User: The site on this HutD domain protein from Bacteriovorax sp. BSW11_IV mixes strand backbone, hydrophobic side chains and charged groups. How can a small binder satisfy the polar atoms while covering the greasy ones?

Target: MPWKNGGGTTREIFRYPETGEWNFRISIAQVNQSGPFSIFNGFMRHLLLLTGKGMVLHSETGDYIMDTPLVPYTFSGEISIDAELISGPNTDFNVFWNQALYECSIEVIDNPIEKNIVLGASEFCYIYTVADDQCLCLNDIAQEIEIKANSIFIHLKTIS

Starting binder: MESKYEILREIERGGRYTLYIYSKRGGRPVITLHQLSDPTEEEEEAMRFKLRRLLRALDERDA

This is the structural model for those sequences.
């Protein structure tokens, strides 16, 4: 999906609810030029570089230098961010969640593992494997899951 | 003894390939695997193999 300002594209991996206003979203964006990020009031965000030389994210509280693939940065979707590309276009992995509804954590899996995943009724897990361009979505399970190297592990829990 | 789970597939417009594991009692899918780019036949078979293993583990849990 092209951005309205023409600076990039976004490919949605997952959203919830499926229709209407979403409260949780996973996406991959291609960022072609420097510019401001959109504001997402009420949301938190995880952001990771996938390809390219990266960017500097300028905020009122300081800069984030995102130049290493698969290093997560977590911040409020409410802050004003102006992205400055370091050299050429890049792609990044995004997770957004409504902080009033969910707790959301992220872990990068560098080496292949078997991970014992146990999810209760209010818990969900999303595993994106970069090499396969696949996302495994899990709920209501208790079993070991094989996770390939360079995977992004996301745990989502509804606030009770 | 018959499995309490089944694998279903969906191919969306734009080539997104999805496999689901559902309980035969209904409800939401327990496991969903999205392939976000158009898979080759070998990739589809690998996805199905992965899901059959996961389904077997669910049956063993419920036994």

Model: This 63-residue minibinder pairs its third strand with the target's backbone at C135, C137 and N139, while its helix lies near the target's D140 to E146. All structures and binding effects here are computed predictions, not measurements.

User: Take the binder mutations H34->E and L54->M. H34 pairs with the target's C135 backbone, and L54, on the helix, only grazes the target's L136, Q143 and I145.

Model: The pair is predicted to be beneficial and becomes the baseline. E34 keeps the strand pairing, while M54 packs against the target's L136 and hydrogen-bonds through its backbone to Q143. Flexible methionine may fit this surface better, though neither mutation is tested alone.

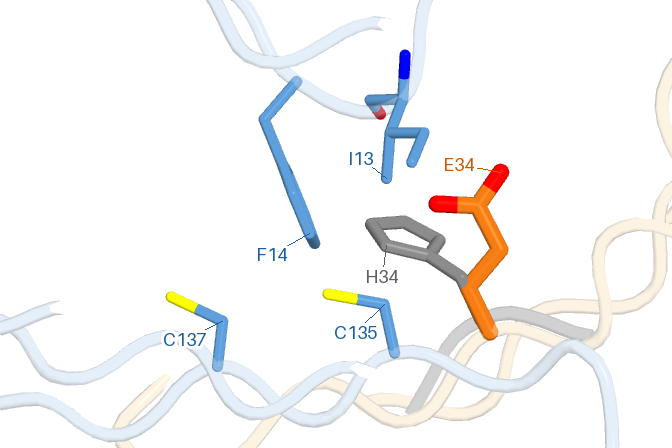
H34->E near the target's I13, F14, C135 and C137, with the old side chain gray, the new one orange and target residues blue. In every panel, a dashed line is a polar contact in that particular model; some don't hold up in repeat predictions, and the text doesn't count them.

User: What about Q35->T with L58->F? Strand residue Q35 hydrogen-bonds to the target's Q134 and D132 backbone, and helix residue L58 rests on the target's I141.

Model: This variant is expected to be a much weaker binder, so the baseline stays. It has no reliable pose to inspect. Threonine may be too short for the polar contacts, or phenylalanine too bulky beside I141.

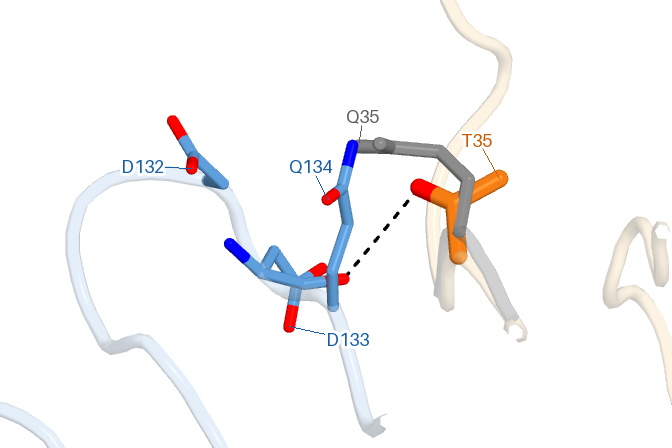
Q35->T beside the target's D132, D133 and Q134.

User: And E34->Y with A57->S? E34 pairs with the target's C135, and A57, on the helix, sits against the target's Q143.

Model: These are predicted to be neutral and are not kept. Y34 preserves the pairing, packs on the target's C135 and hydrogen-bonds to its I13 backbone, while S57 still meets Q143. The binder's L36 loses some packing, which may offset the gains.

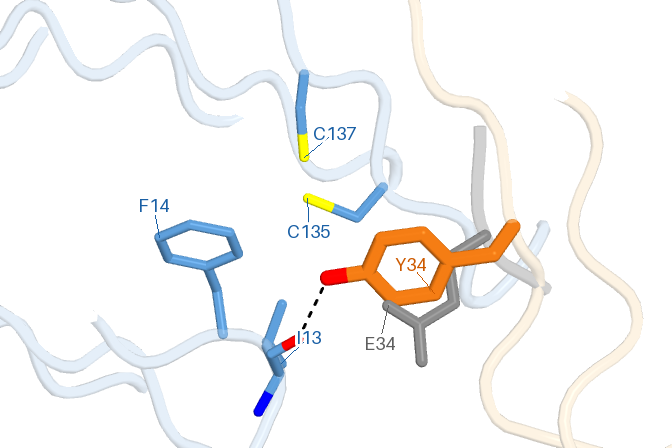
E34->Y with the target's I13, F14, C135 and C137.

User: Consider R16->L and T32->M. R16, on the second strand, hydrogen-bonds to the target's E12 and I13 backbone, close to the like-charged R11. T32 pairs with the target's C137 and touches F14.

Model: They are predicted to destabilize the complex severely and are dropped. No dependable pose emerges. Leucine removes the charge repulsion but also the side-chain hydrogen bonds, and methionine favors strands less than threonine does; either could matter.

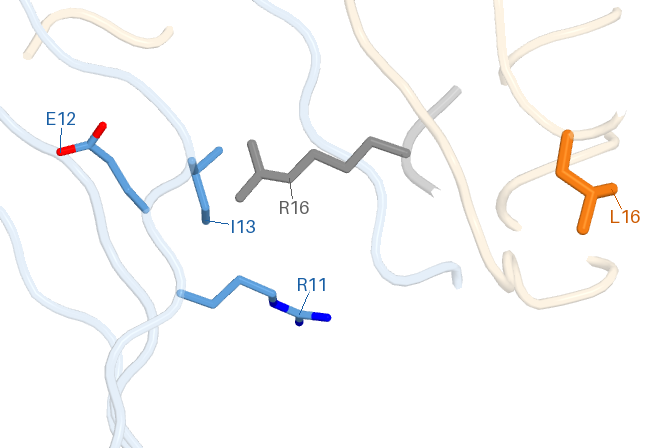
R16->L near the target's R11, E12 and I13, with the variant laid onto the earlier design's pose.

User: How do V30->Y and T32->E fare? These strand residues pair with the target's N139 and C137 respectively, and T32 also touches its F14.

Model: The prediction is strongly deleterious, again without a trustworthy pose, and the baseline holds. Both mutations remove β-branched residues, which suit an extended backbone, so the pairing strand may suffer.

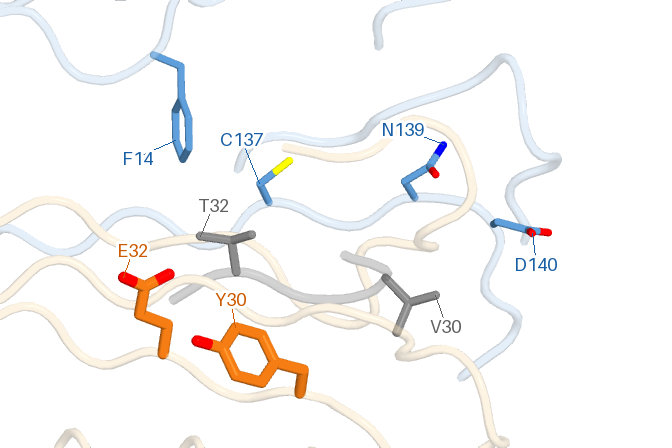
V30->Y and T32->E by the target's F14, C137, N139 and D140, overlaid on the earlier design's pose.

User: Suppose V30->N comes with A57->Y. V30 pairs with the target's N139, and A57 contacts its Q143.

Model: A much weaker binder is expected, and it is set aside. N30 retains the pairing, and Y57 packs on the target's A142 and Q143 and hydrogen-bonds to the A142 backbone. However, the binder's S37 and M54 lose hydrogen bonds to the target's D133 and Q143. Asparagine's poor strand preference or tyrosine's bulk may be responsible.

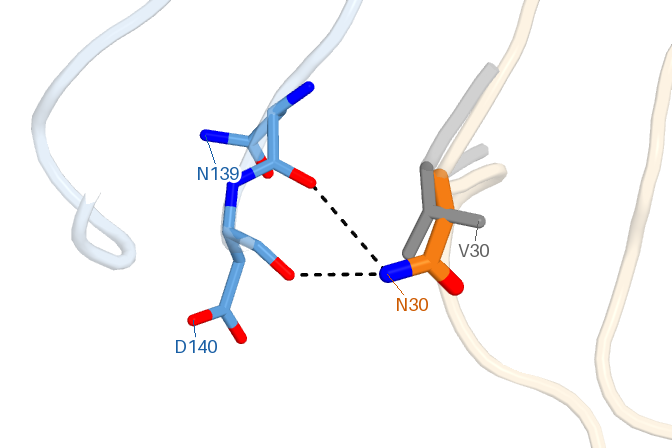
V30->N next to the target's N139 and D140.

User: What happens with G26->K and R61->Q? G26 is a loop residue with no steady contact. R61, on the helix, packs on the target's A142 and hydrogen-bonds to its backbone.

Model: This combination is predicted to stabilize the complex and is the new baseline. K26 forms a salt bridge with the target's D140, packs against it and hydrogen-bonds to its backbone. The binder's R28 also gains a salt bridge to D140, and Q61 keeps the bond to A142. Positive charge around that aspartate plausibly explains the gain, although the mutations are not separated.

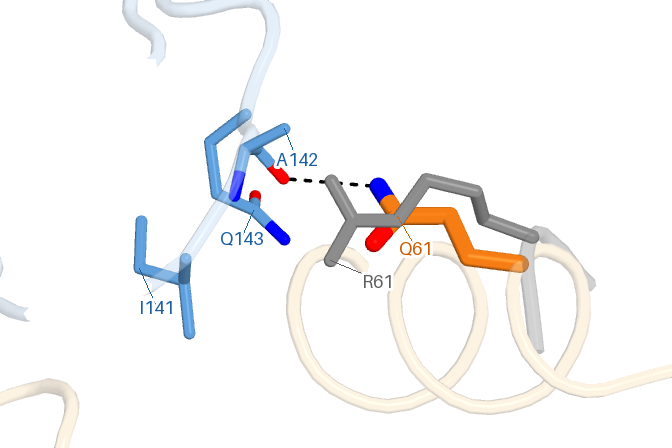
R61->Q with the target's I141, A142 and Q143.

User: Now L36->G and L58->I. L36, just past the strand, nestles among the target's R11, I13, Y128 and D133, with backbone bonds to R11 and D133. L58 covers the target's I141.

Model: The variant is predicted to be deleterious and is not adopted. I58 still meets I141, but G36 retains only the backbone pairing with D133. Stripping the side chain from that niche is the likelier cost.

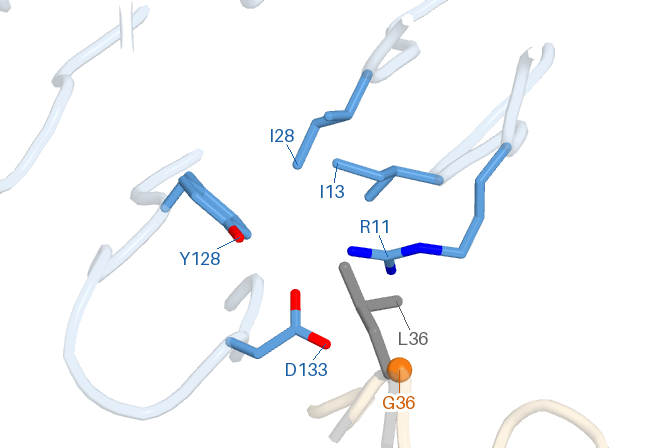
L36->G among the target's R11, I13, Y128 and D133.

User: What of A57->Q with Q61->Y? A57 now just brushes the target's Q143, and Q61 hydrogen-bonds to its A142 backbone.

Model: Predicted binding is about the same, leaving the baseline in place. Q57 packs on the target's Q143 and E144 and hydrogen-bonds to the E144 backbone, while Y61 exchanges its hydrogen bond for packing on A142. Gain and loss may cancel.

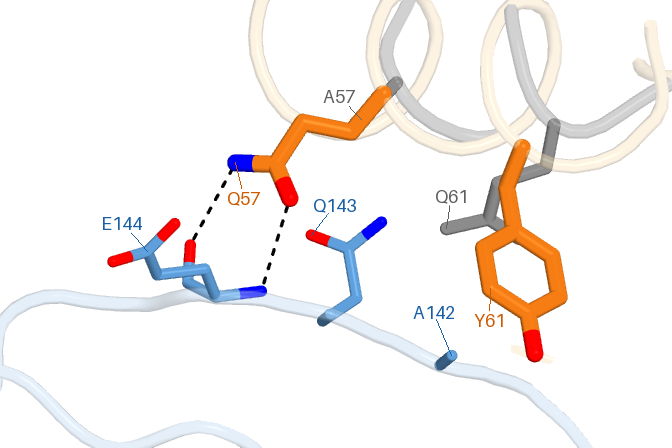
A57->Q and Q61->Y along the target's A142, Q143 and E144.

User: Take L33->I and E34->H. L33 lies against the target's L136, and E34 pairs with its C135.

Model: The expected effect is neutral, so neither is retained. I33 packs on the target's Q134 instead, and H34 keeps the pairing. Position 34 seems to work mainly through its backbone, which hints that M54 supplies the first variant's gain.

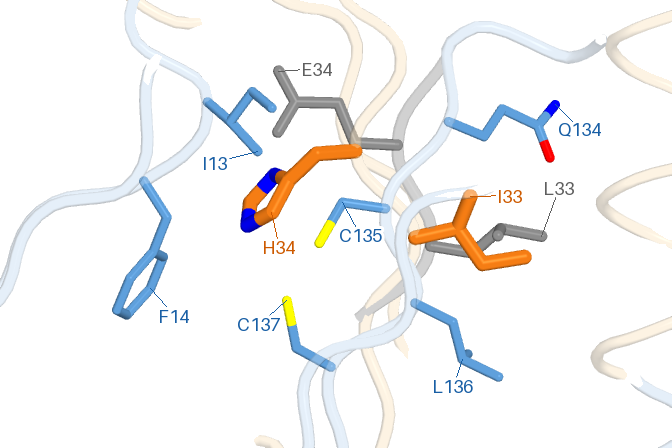
L33->I and E34->H facing the target's Q134, C135, L136 and C137.

User: And R28->N with L58->R? R28 forms a salt bridge with the target's D140, and L58 sits on its I141.

Model: These are predicted to destabilize the complex greatly and are discarded. N28 only skims the target's N139, and the binder's K26 loses its packing and hydrogen bond with D140. R58 still touches I141 and bonds to the A142 backbone, but brings charge to a hydrophobic contact. Either change could account for the drop.

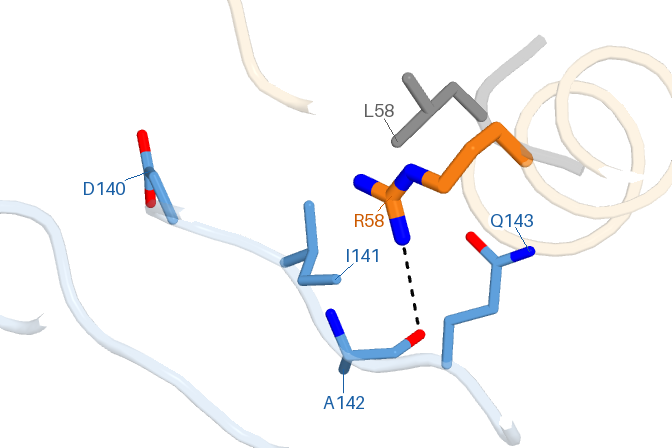
L58->R near the target's D140, I141, A142 and Q143.

User: How about Q35->Y and L58->D? Q35 packs on and hydrogen-bonds to the target's Q134, while L58 contacts its I141.

Model: This is expected to be a far weaker binder, and the baseline stands. Y35 still packs on Q134 and gains a backbone bond to the target's R11, but loses the bond to Q134. D58 leaves I141, and the binder's M54 comes off the target's L136. A short, charged side chain probably suits this hydrophobic spot poorly.

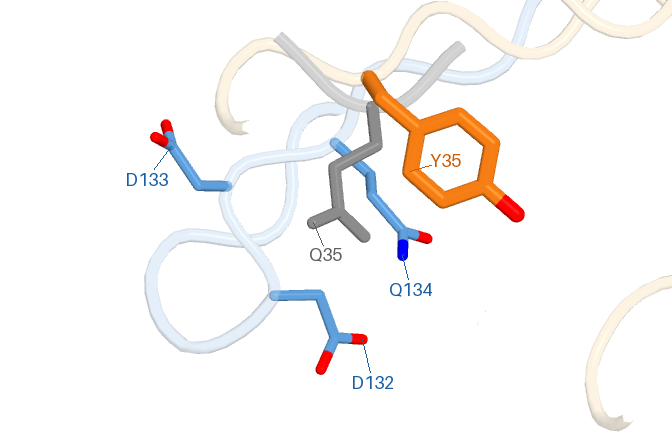
Q35->Y beside the target's D132, D133 and Q134.

User: Consider M47->V and M54->A, both on the helix. M47 grazes the target's Q134. M54 packs on the target's L136, Q143 and I145, with a backbone bond to Q143.

Model: The pair is predicted to be deleterious and is left behind. V47 remains marginal, and A54 keeps the backbone bond but none of the packing. That points to side-chain coverage as position 54's main contribution.

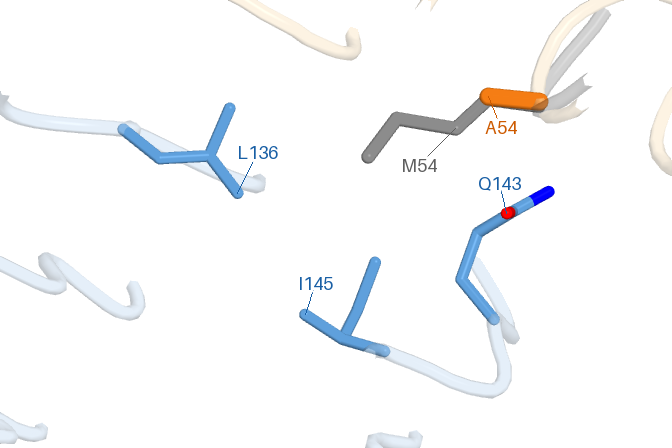
M54->A opposite the target's L136, Q143 and I145.

User: What do R16->K and L36->I do? R16 hydrogen-bonds to the target's E12 backbone near R11, and L36 fills the niche by the target's R11, I13, Y128 and D133.

Model: They are predicted to be neutral, so the baseline is unchanged. K16 bonds to the target's E12 and I13 backbone. I36 keeps the D133 pairing and most of the packing, trading Y128 for Q134. Each apparently preserves the chemistry its position needs.

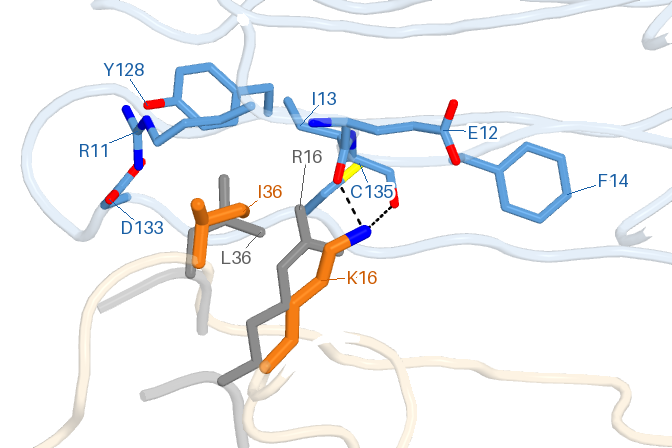
R16->K and L36->I with the target's R11, E12, I13, Y128 and D133.

User: Then R16->P with T32->I? R16 bonds to the target's E12 backbone, and T32 pairs with its C137 and touches F14.

Model: The variant is predicted to be highly deleterious and is not kept. Its pose is too uncertain to read. Proline is the likelier cause, since it lacks a backbone NH for the binder's own sheet and cannot replace arginine's hydrogen bond.

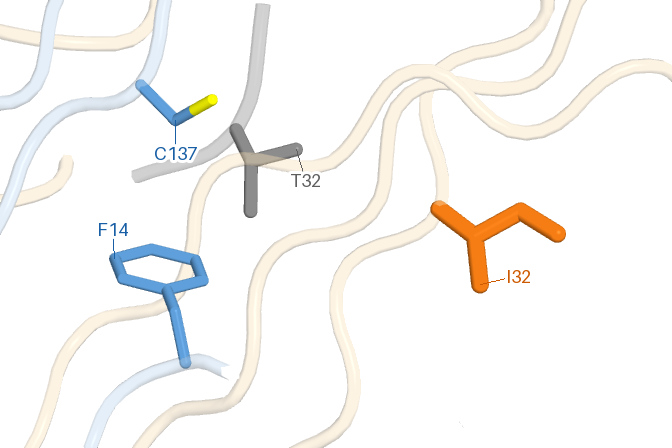
T32->I near the target's F14 and C137, superimposed on the earlier design's pose.

User: What about Q35->K and L51->V? Q35 packs on and hydrogen-bonds to the target's Q134, whereas helix residue L51 has no steady contact.

Model: A stronger binder is expected, and it becomes the baseline. K35 keeps the Q134 packing and hydrogen-bonds to the target's D132 backbone, and the binder's M47 now packs on Q134. Lysine's reach and charge may suit this acidic stretch. V51 makes no steady contact, though an indirect effect is possible.

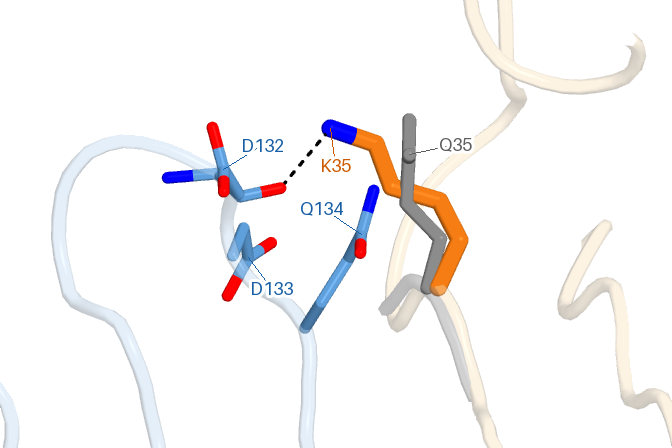
Q35->K by the target's D132, D133 and Q134.

User: Take P29->G and A57->K. P29, in the third strand, has no steady contact, and A57 brushes the target's Q143.

Model: These are predicted to destabilize the complex substantially and are dropped. G29 only grazes the target's N139 and D140, and K57 its Q143 and E144. The binder's K26 loses its packing and hydrogen bond with D140, so rigid proline may help position the neighboring loop.

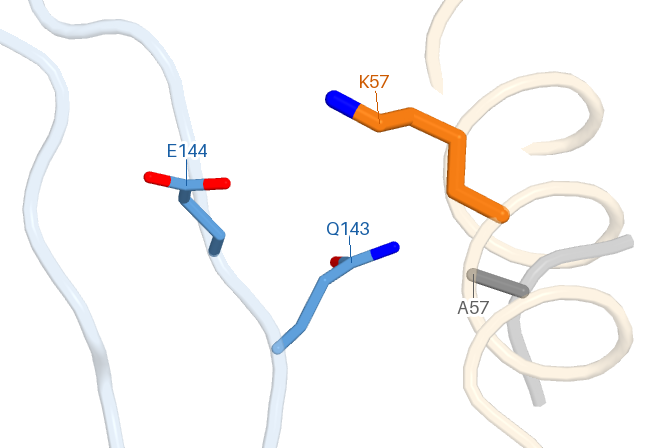
A57->K near the target's Q143 and E144.

User: And K50->R with A57->V? On the helix, K50 skims the target's E146 and A57 its Q143.

Model: Little change in binding is predicted, and the baseline stays. R50 hydrogen-bonds to the E146 backbone and V57 packs on Q143. These new contacts bring no evident benefit, perhaps because they are peripheral.

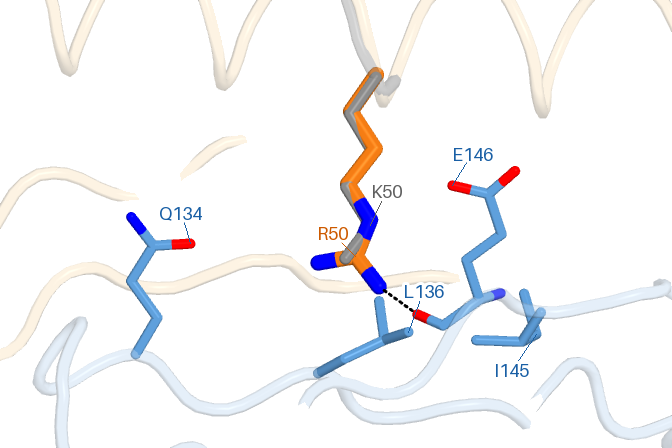
K50->R with the target's Q134, L136, I145 and E146.

User: How do R28->K and T32->I fare? R28 makes a salt bridge with the target's D140, and T32 pairs with its C137.

Model: The variant is predicted to be neutral and is not carried forward. K28 keeps the salt bridge, packs on D140 and hydrogen-bonds to the target's N139. I32 keeps the pairing and touches the target's F14. Conserving charge and β-branching seems sufficient, which further implicates proline in the R16->P variant.

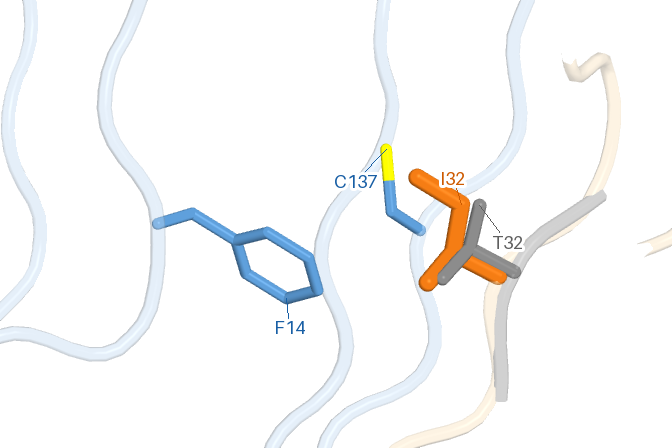
T32->I beside the target's F14 and C137.

User: Which design comes out best overall?

Model: The baseline carrying G26->K, H34->E, Q35->K, L51->V, L54->M and R61->Q. It is expected to be a much stronger binder than the start, and its interface is predicted with confidence.

Final binder: MESKYEILREIERGGRYTLYIYSKRKGRPVITLEKLSDPTEEEEEAMRFKVRRMLRALDEQDA

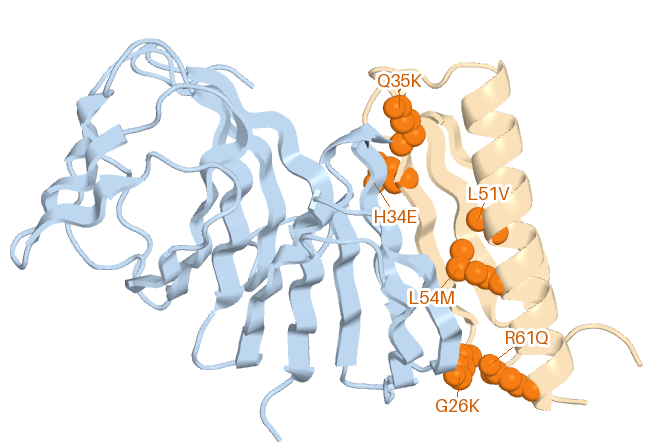
The whole final complex, with the target pale blue, the binder pale orange and side chains that differ from the start as orange spheres.

User: So what does this target want from a binder?

Model: The predictions favor a strand whose positions 30, 32 and 34 pair with the target's N139, C137 and C135. β-branched residues look safest at 30 and 32, while 34 accepts histidine, glutamate or tyrosine.

Around that strand, they favor hydrophobic coverage: leucine or isoleucine at binder position 36 by the target's I13, methionine at 54 over its L136 and I145, and leucine at 58 on its I141. Positive side chains are favored at binder positions 26 and 28 near the target's D140, at 35 near its D132, and at 16 for its E12 backbone.

The changes to avoid are shrinking 36 or 54, putting charge at 58, removing the charge at 28, placing proline at 16 and replacing P29 with glycine. Extra contacts from 50 or 57 bring no predicted gain. Because every variant pairs two mutations, these preferences for individual positions remain inferences.